# Reshaping a minibinder against a Microbotryum thioredoxin domain

Here is our target, a thioredoxin domain-containing protein from Microbotryum: MSLQSLRTSLLHSTRSLTQTRPSHSTVLTRSSFILRRSQHTLSATPEQFKDAIKSEQTTLVDFYAEWCGPCKQLTPVLKQVIPSDSQDVHLVTIDTDDHYELASEYKISALPTVIAFRNGEPIGKFVGGRNQSGVESFLEEVQA

And here is our starting minibinder, 64 residues long: YRFSEKDLEEIRFSFELYRSQKRLELEYMLENPPSEEQLRQFEQWERDFIEHFRRKLRRFGFIR

The two are predicted to dock like this:
């Protein structure tokens, strides 16, 4: 069944007594909201980072610090390009002051640094701020 | 009072990263003279770092 068929089925389920019973409707409603979890993992822990990069989906990791002005300019651009309901890319942000050992492991020496991962492997990297078209170009490159 | 090797590594990493970042900003400004507004932005970013660094020192017990 396609996802489009599921949406149509949900509307038809409201007409069906067995599929629209309160327990099923309540679970589906809560599960629907939960299943639409943000594709943004902001201020991630090292554990969340390690789990996220293992995905077959592209994970874009933004290494930042609260004192870094260009980082504050980049993060909104990343969120614009990667909406919270993205189906293609997971945005993770890592505070390098909170998680300096992780940042050191990835040899972060300038901010912002953005690394793309797939299946646990880095597949691309850029350093410094980028505008929207620059981020879009980077994503097209690493997903090709 | 405890200053572990990890605490010192964290402080060193934070300072080295900040210094590297400020070097890049300076190099950019030499080729792209900043506007008054950009200078105010740089001043605000510096205040943010000082406040962040103060919080880190307080966490490690270097200051109250």
């Amino acid at each position: 069944m396609s996802l489009q068929s599921l949406r149509t089925s949900l509307l038809h389920s409201t007409r069906s007594l067995t599929q629209t019973r309160p327990s099923h409707s309540t679970v589906l409603t809560r599960s629907s909201f939960i299943l639409r979890r943000s594709q943004h993992t902001l201020s991630a822990t090292p554990e969340q980072f390690k789990d996220a990069i293992k995905s077959e989906q592209t994970t874009l990791v933004d290494f930042y610090a609260e004192w870094c002005g260009p980082c504050k300019q980049l993060t909104p651009v990343l969120k614009q390009v990667i909406p919270s309901d993205s189906q293609d890319v997971h945005l993770v942000t890592i505070d390098t002051d909170d998680h300096y050992e992780l940042a050191s492991e990835y040899k972060i020496s300038a901010l912002p640094t953005v690394i793309a991962f797939r299946n646990g492997e880095p597949i691309g990297k850029f350093v410094g701020g980028r505008n929207q078209s620059g981020v879009e170009s980077f994503l097209e490159e690493v997903q090709a | 009072y405890r200053f572990s090797e990890k605490d010192l590594e964290e402080i060193r990493f934070s300072f080295e990263l900040y210094r590297s970042q400020k070097r890049l900003e300076l190099e950019y400004m030499l080729e792209n003279p900043p506007s008054e507004e950009q200078l105010r932005q740089f001043e605000q970013w510096e205040r943010d770092f000082i406040e962040h660094f103060r919080r880190k020192l307080r966490r490690f017990g270097f200051i109250r």

The site runs from the target's Trp67, Cys68 and Pro70, past Asp97 and the helix carrying Tyr100, to the loop from Ile108 to Leu111. The binder meets it with two helices. The first lays Phe13 against Tyr100 and Leu17 between Trp67 and that loop; the second brings Trp45 to Pro70, and Phe49 and His52 to Trp67.

Every structure and effect we discuss comes from computer prediction, with nothing measured. We compare each candidate with the parent sequence, the best design up to that point.

## K6R, F13V and L24E

We begin with K6R, F13V and L24E, and the predicted consequence for complex formation is a loss. The candidate cannot be placed reliably on the target. Valine may cover less of the target's Tyr100, Ala103 and Ser104 than phenylalanine does, and glutamate brings charge near its Ala110, but we cannot separate these effects.

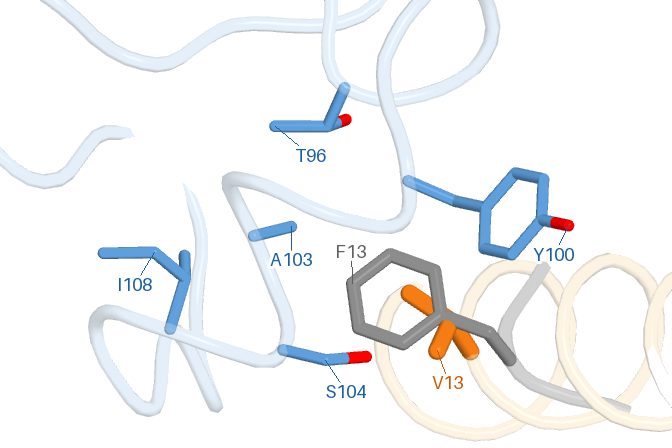
F13V near Tyr100, Ala103 and Ser104, with the old side chain gray, the new one orange and target residues blue. Each close-up shows one of several predicted models, with close polar atoms joined by dashes; the text follows the consensus of the predictions, so the two can differ.

## S14M and Q21M

For S14M and Q21M, predicted binding is higher. Both first-helix positions give up hydrogen bonds, to the target's Asp97 and Leu111 backbone respectively. Both methionines now lean on its Trp67, and Met21 also reaches Cys68 and Pro70. Flexible, nonpolar side chains plausibly suit this greasy patch. This becomes the parent sequence.

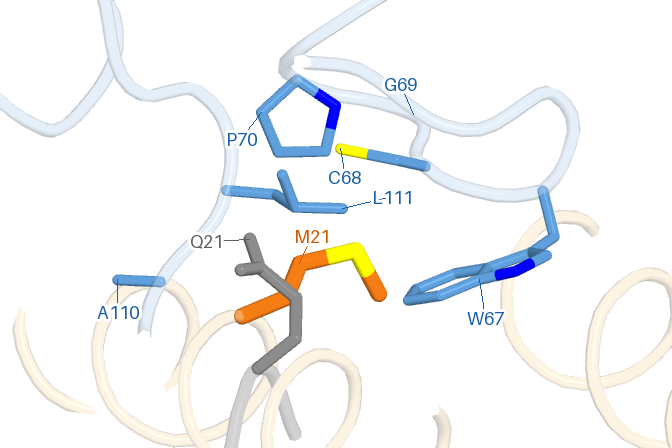
Q21M beside the target's Trp67, Cys68 and Pro70.

## S20G and Q41N

The S20G, Q41N variant's predicted affinity rises far above the parent's, so we keep both changes. Curiously, each reduces contact: binder position 20 now only grazes the target's Ser109 and Ala110, and position 41 loses its hydrogen bond to Gln73. Meanwhile, Phe13 reaches the target's Ile108, and Leu17 its Thr96. Perhaps glycine lets the first helix settle closer.

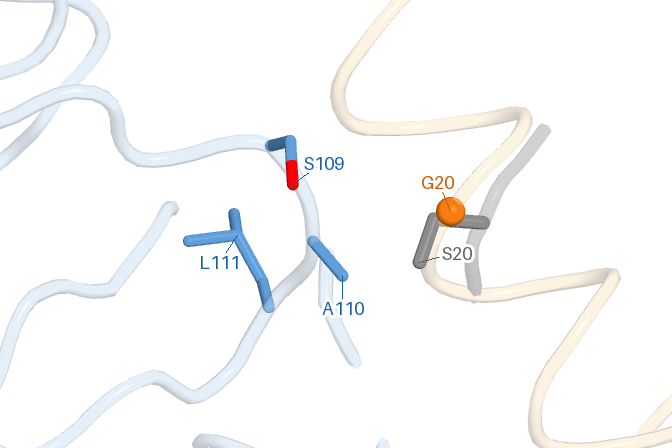
S20G facing the target's Ser109, Ala110 and Leu111.

## L17F and L24I

With L17F and L24I, we predict a loss in complex formation. At the center of the interface, Phe17 gains the target's Ala103 but loses Ala110, while Ile24 settles against Val127. The binder's Phe13 loses Ala103 and Ile108, suggesting that the new ring crowds its neighbor. The parent stays.

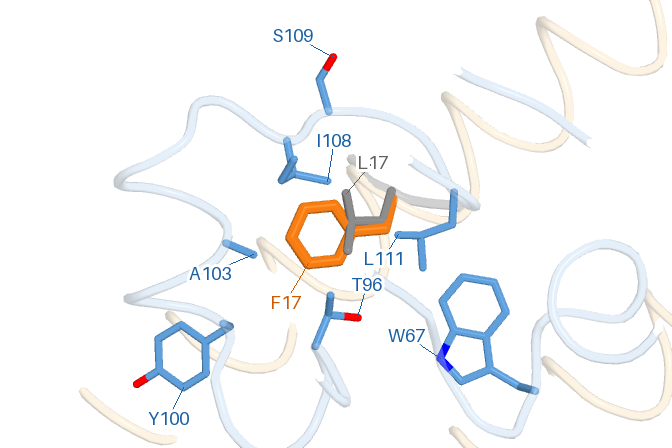
L17F among the target's Trp67, Ala103, Ile108 and Leu111.

## M21L and H52T

For M21L and H52T, modelled binding is lower, and we discard both. Leu21 keeps methionine's partners, the target's Trp67, Cys68 and Pro70. On the second helix, Thr52 lacks histidine's hydrogen bond to the target's Asp97, and Trp45 loses Gln73. These contacts don't single out a cause.

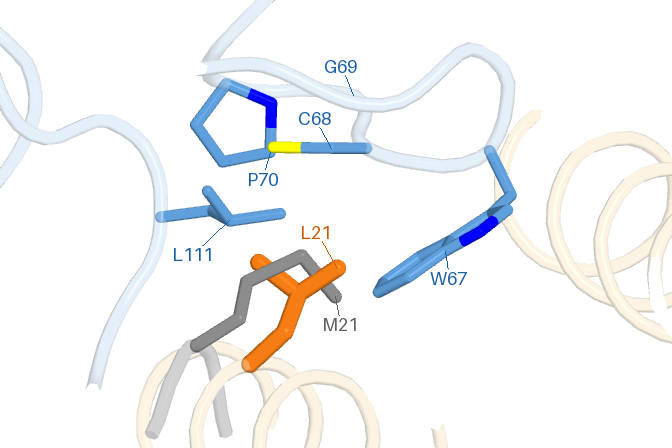
M21L next to the target's Trp67, Cys68 and Pro70.

## L8I, E10S and F13L

With L8I, E10S and F13L, affinity probably stays level, and the parent remains. Binder position 8 lies outside the interface. Ser10 and Leu13 both still touch the target's Tyr100, although position 13 loses Ala103, Ser104 and Ile108. Covering the tyrosine may be the main job here.

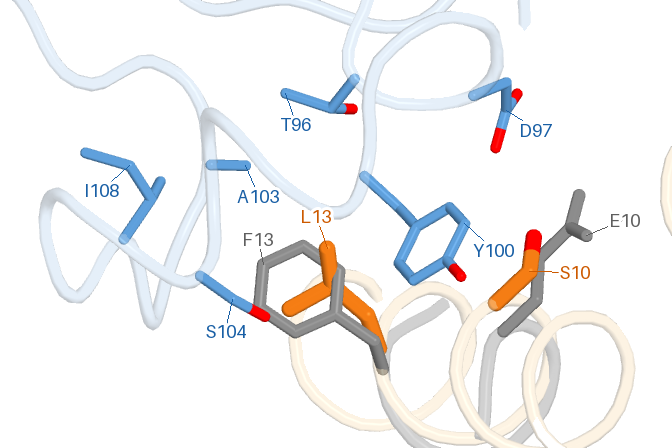
F13L and E10S around the target's Tyr100, Ala103 and Ser104.

## E16R and F49L

E16R and F49L bring a large predicted loss in complex formation, so neither survives. The binder's Arg16 gains a hydrogen bond to the target's Ser104 and rests against Ser109. Leu49 still meets the target's Trp67, but the binder's Tyr18 no longer does, and Met21 loses Cys68. Disturbed packing around the tryptophan may outweigh the new bond.

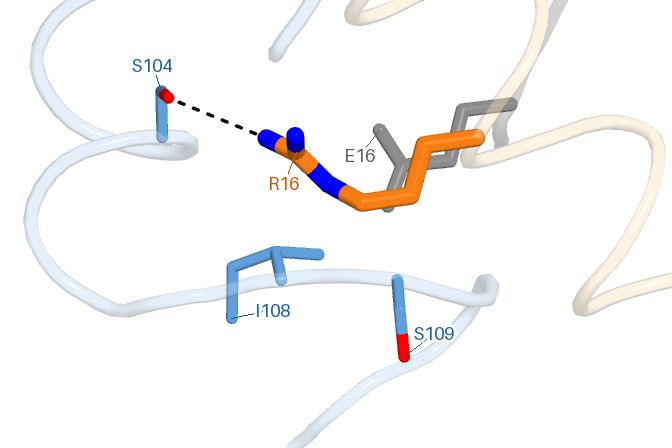
E16R near the target's Ser104, Ile108 and Ser109.

## M14W and G20Y

For M14W and G20Y, expected binding is far lower, with no dependable model of the complex. In the parent, Met14 skims the target's Trp67 and Asp97, and Gly20 skims Ser109 and Ala110. Two large rings may simply not fit along this face of the helix. We keep the parent.

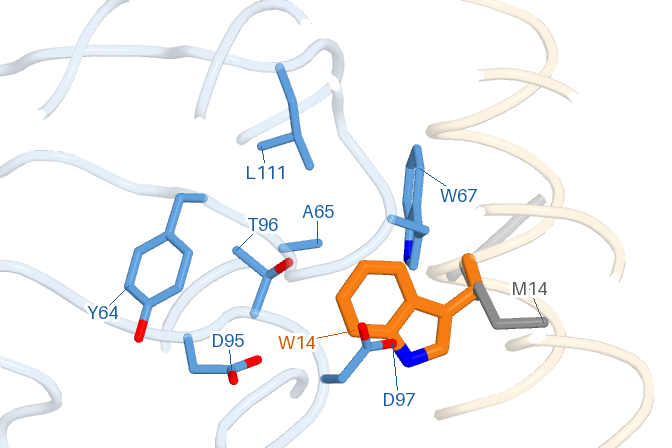
M14W laid onto the parent's pose, near the target's Trp67, Thr96 and Asp97.

## K6E, L17Q and N41S

The K6E, L17Q, N41S variant's affinity probably sinks below the parent's, and we set it aside. The binder's Glu6 replaces a salt bridge to the target's Glu101 with a meeting of like charges. Gln17 hydrogen-bonds to the backbone of the target's Ile108 and Ala110, but puts a polar group in a largely nonpolar pocket. Either could be costly. Ser41 gives up only a faint touch on Gln73.

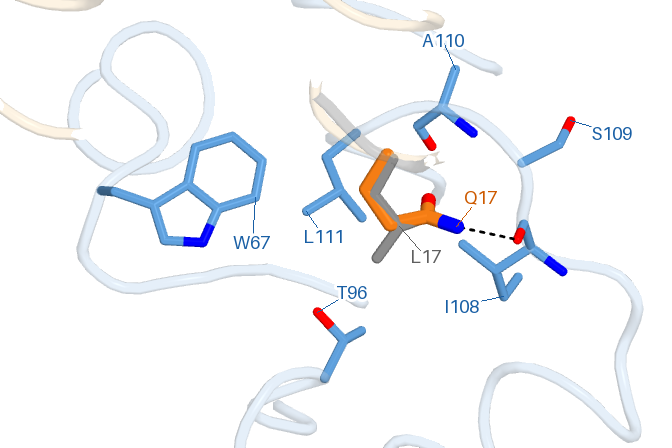
L17Q among the target's Trp67, Ile108, Ala110 and Leu111.

## F15Y, P33E and H52A

For F15Y, P33E and H52A, the computed consequence for complex formation is a gain, giving us a new parent. Binder positions 15 and 33 stay off the target. Ala52 keeps the target's Trp67 but releases Asp97, which now forms a salt bridge with the binder's Lys56. Met14 closes on Trp67, and Leu24 on Val127. Alanine may make room, though the remote changes could contribute. Evidently the histidine's hydrogen bond is dispensable.

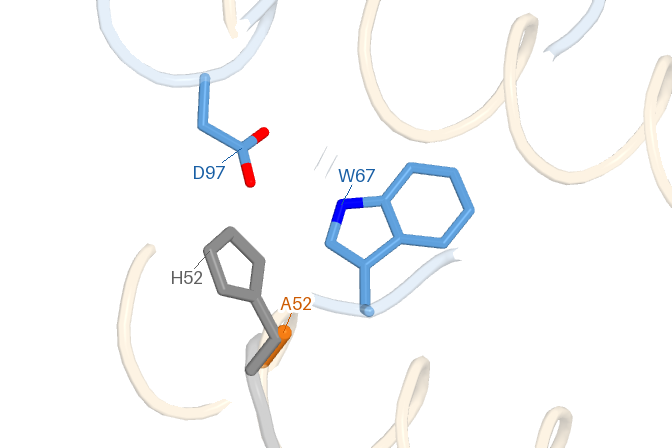
H52A beside the target's Trp67 and Asp97.

## F13L and D48E

For F13L and D48E, predicted binding is steady, so the parent stands. Again Leu13 holds the target's Tyr100 while letting go of Ala103 and Ser104. On the second helix, the longer Glu48 forms a salt bridge with the target's Lys72, without any net benefit to the pair.

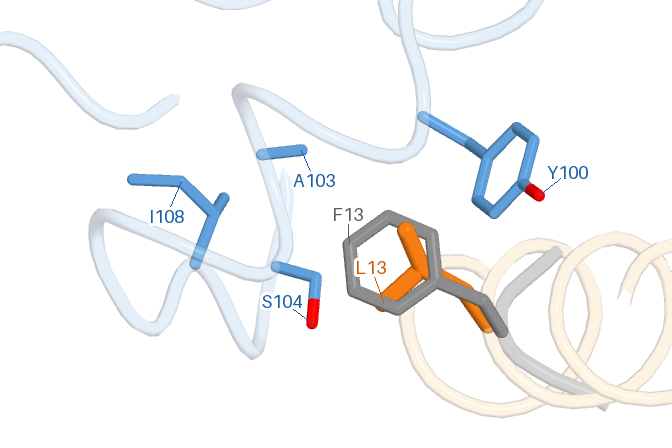
F13L near the target's Tyr100, Ala103 and Ser104.

## M14I and G20Y

With M14I and G20Y, predicted affinity falls far below the parent's, and we drop both. Branched Ile14 only brushes the target's Trp67, where methionine sat snugly. Tyr20 presses against Ala110, while the binder's Leu17 loses Thr96 and Ile108, and Leu24 loses Val127. The tyrosine may be wedging the helix away.

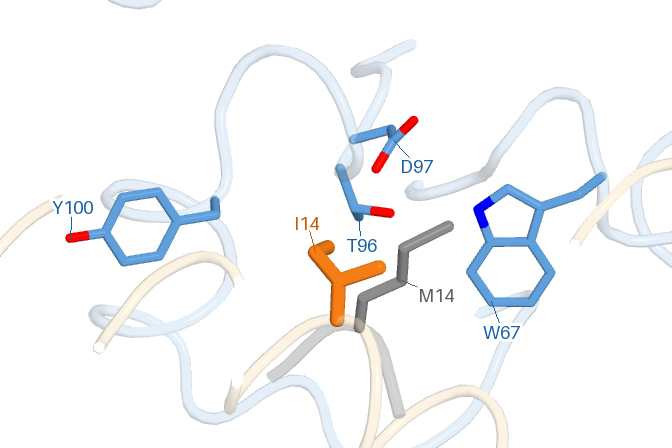
M14I near the target's Trp67, Thr96, Asp97 and Tyr100.

## F13V and L17F

Combining F13V and L17F gives a predicted loss in complex formation, leaving the parent in place. Val13 retains only the target's Tyr100, and Phe17 again trades Ala110 for Ala103. If we read the ring as crowding position 13, shrinking that neighbor to valine does not rescue it.

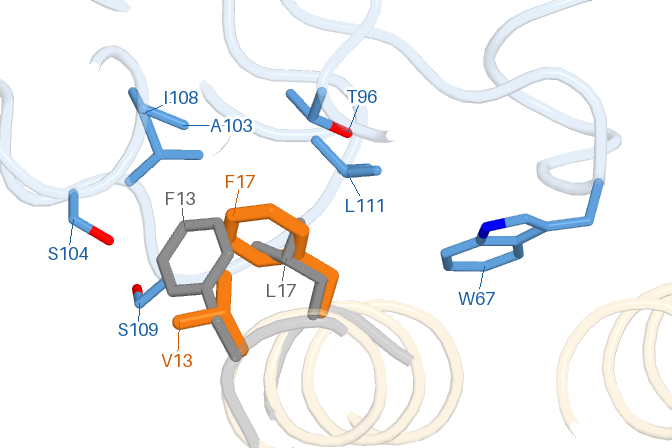
L17F and F13V among the target's Trp67, Ala103, Ser104 and Leu111.

## F3P and I50E

For F3P and I50E, modelled binding holds steady, and we retain the parent. Neither binder position, one near the amino terminus and one on the second helix, engages the target. The salt bridge from Lys56 to the target's Asp97 disappears, suggesting that it contributes little.

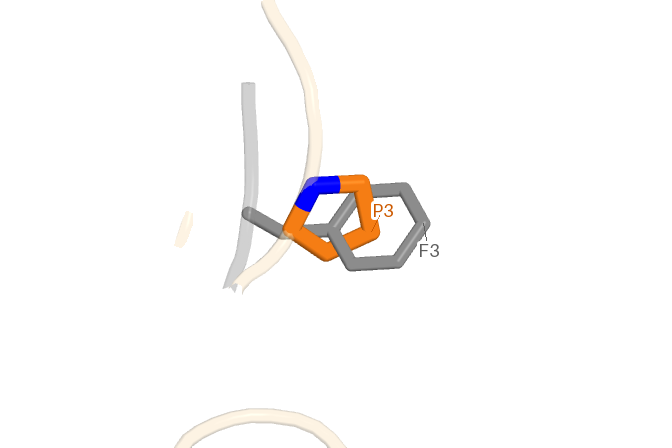
F3P, with no target residue close enough to draw.

## M14Y and W45H

The M14Y, W45H variant's computed affinity sinks far below the parent's, so we pass it over. Tyr14 leaves the target's Trp67 to hydrogen-bond with Asp97, which loses the binder's Lys56. The smaller His45 keeps the target's Gly69 and Pro70 but no longer reaches Gln73. Both changes plausibly sacrifice useful nonpolar contact.

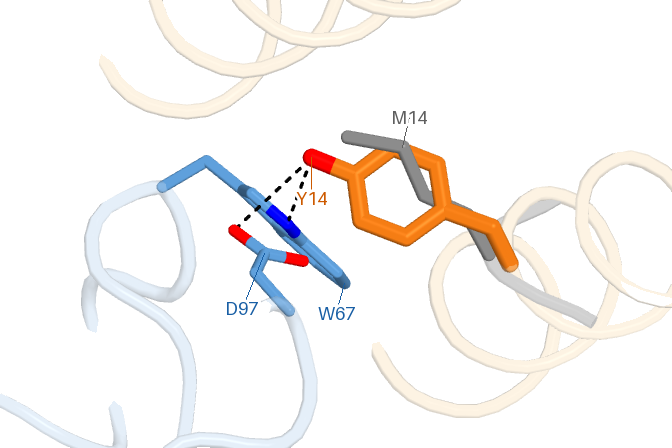
M14Y beside the target's Trp67 and Asp97.

## K6R and L26A

K6R and L26A make no real difference to predicted complex formation, and the parent stays. The binder's Arg6 preserves the salt bridge to the target's Glu101 and also lies against Tyr100, while position 26 remains clear of the interface. Either positive side chain appears to serve.

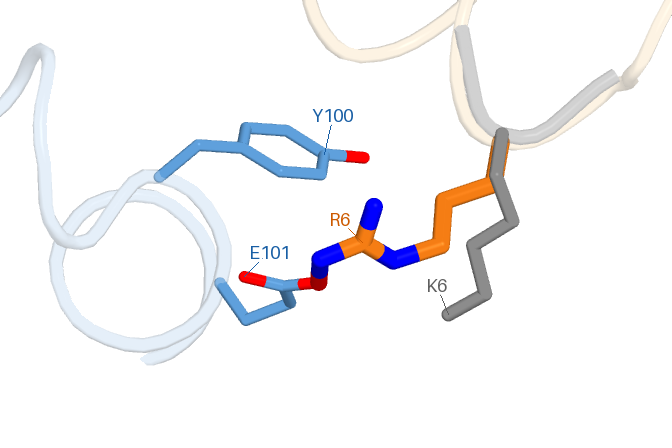
K6R next to the target's Tyr100 and Glu101.

## L8I and E43R

For L8I and E43R, expected binding is about the same, and we keep the parent. These binder positions, one on each helix, make no lasting contact with the target, which probably explains why even a charge reversal passes unnoticed.

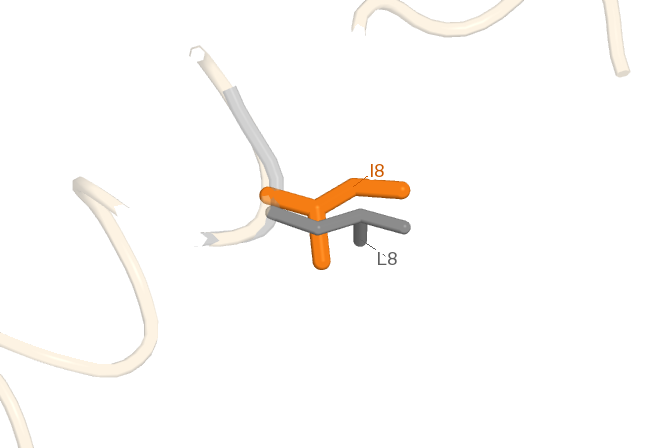
L8I, with no target residue near enough to show.

## Y1G and E46D

With Y1G and E46D, affinity probably stays level with the parent's, and neither is adopted. The binder's first residue and position 46 on its second helix are both off the interface. Its Asp48 moves against the target's Trp67, with no evident benefit.

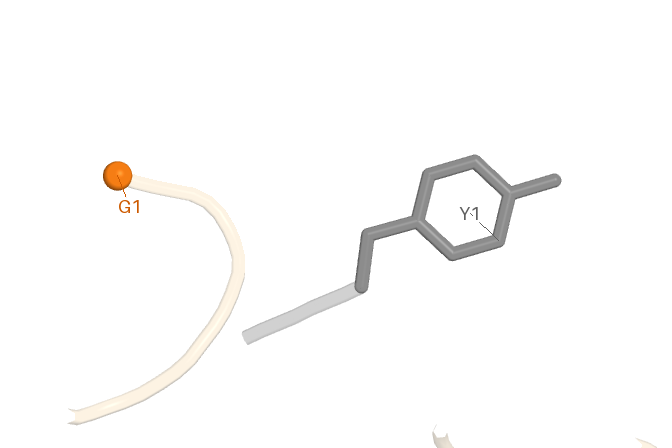
Y1G with the old binder laid onto the new pose, and no target residue within drawing range.

## What the target wants

Our best design carries S14M, F15Y, S20G, Q21M, P33E, Q41N and H52A. It has a confidently modelled interface and is predicted to bind far better than the start.

Here is its sequence: YRFSEKDLEEIRFMYELYRGMKRLELEYMLENEPSEEQLRNFEQWERDFIEAFRRKLRRFGFIR

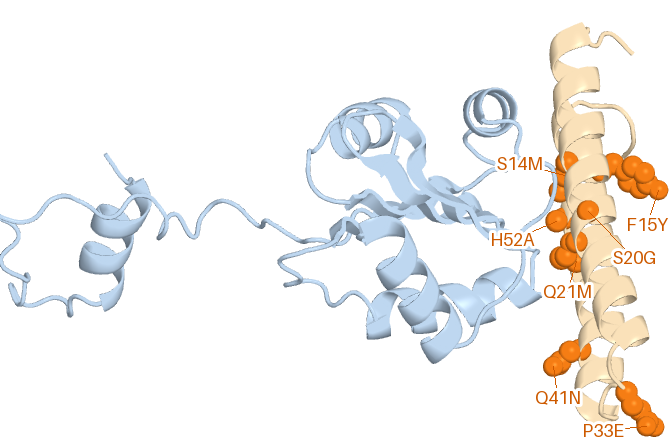
The final complex, with the target pale blue, the binder pale orange and side chains that differ from the start as orange spheres.

The predictions favor a close, nonpolar fit around the target's Trp67, supplied by the binder's Met14, Leu17, Tyr18, Met21, Phe49 and Ala52. They favor leucine at 17, bridging to the target's Ile108–Leu111 loop, and flexible methionines at 14 and 21. Small residues do well at 52 and at 20, where glycine faces that loop.

On one flank, they favor the binder's broad Trp45 over the target's Gly69, Pro70 and Gln73. On the other, they favor phenylalanine or leucine at 13 against the target's Tyr100, and lysine or arginine at 6 opposite its Glu101.

Because the changes come in groups, our cautions are inferences. The predictions argue against rings at binder positions 14, 17 and 20, valine at 13, a polar residue at 17, a negative charge at 6, and smaller replacements for Trp45 or Phe49. Above all, they favor preserving the fit around the target's Trp67 over adding hydrogen bonds or salt bridges.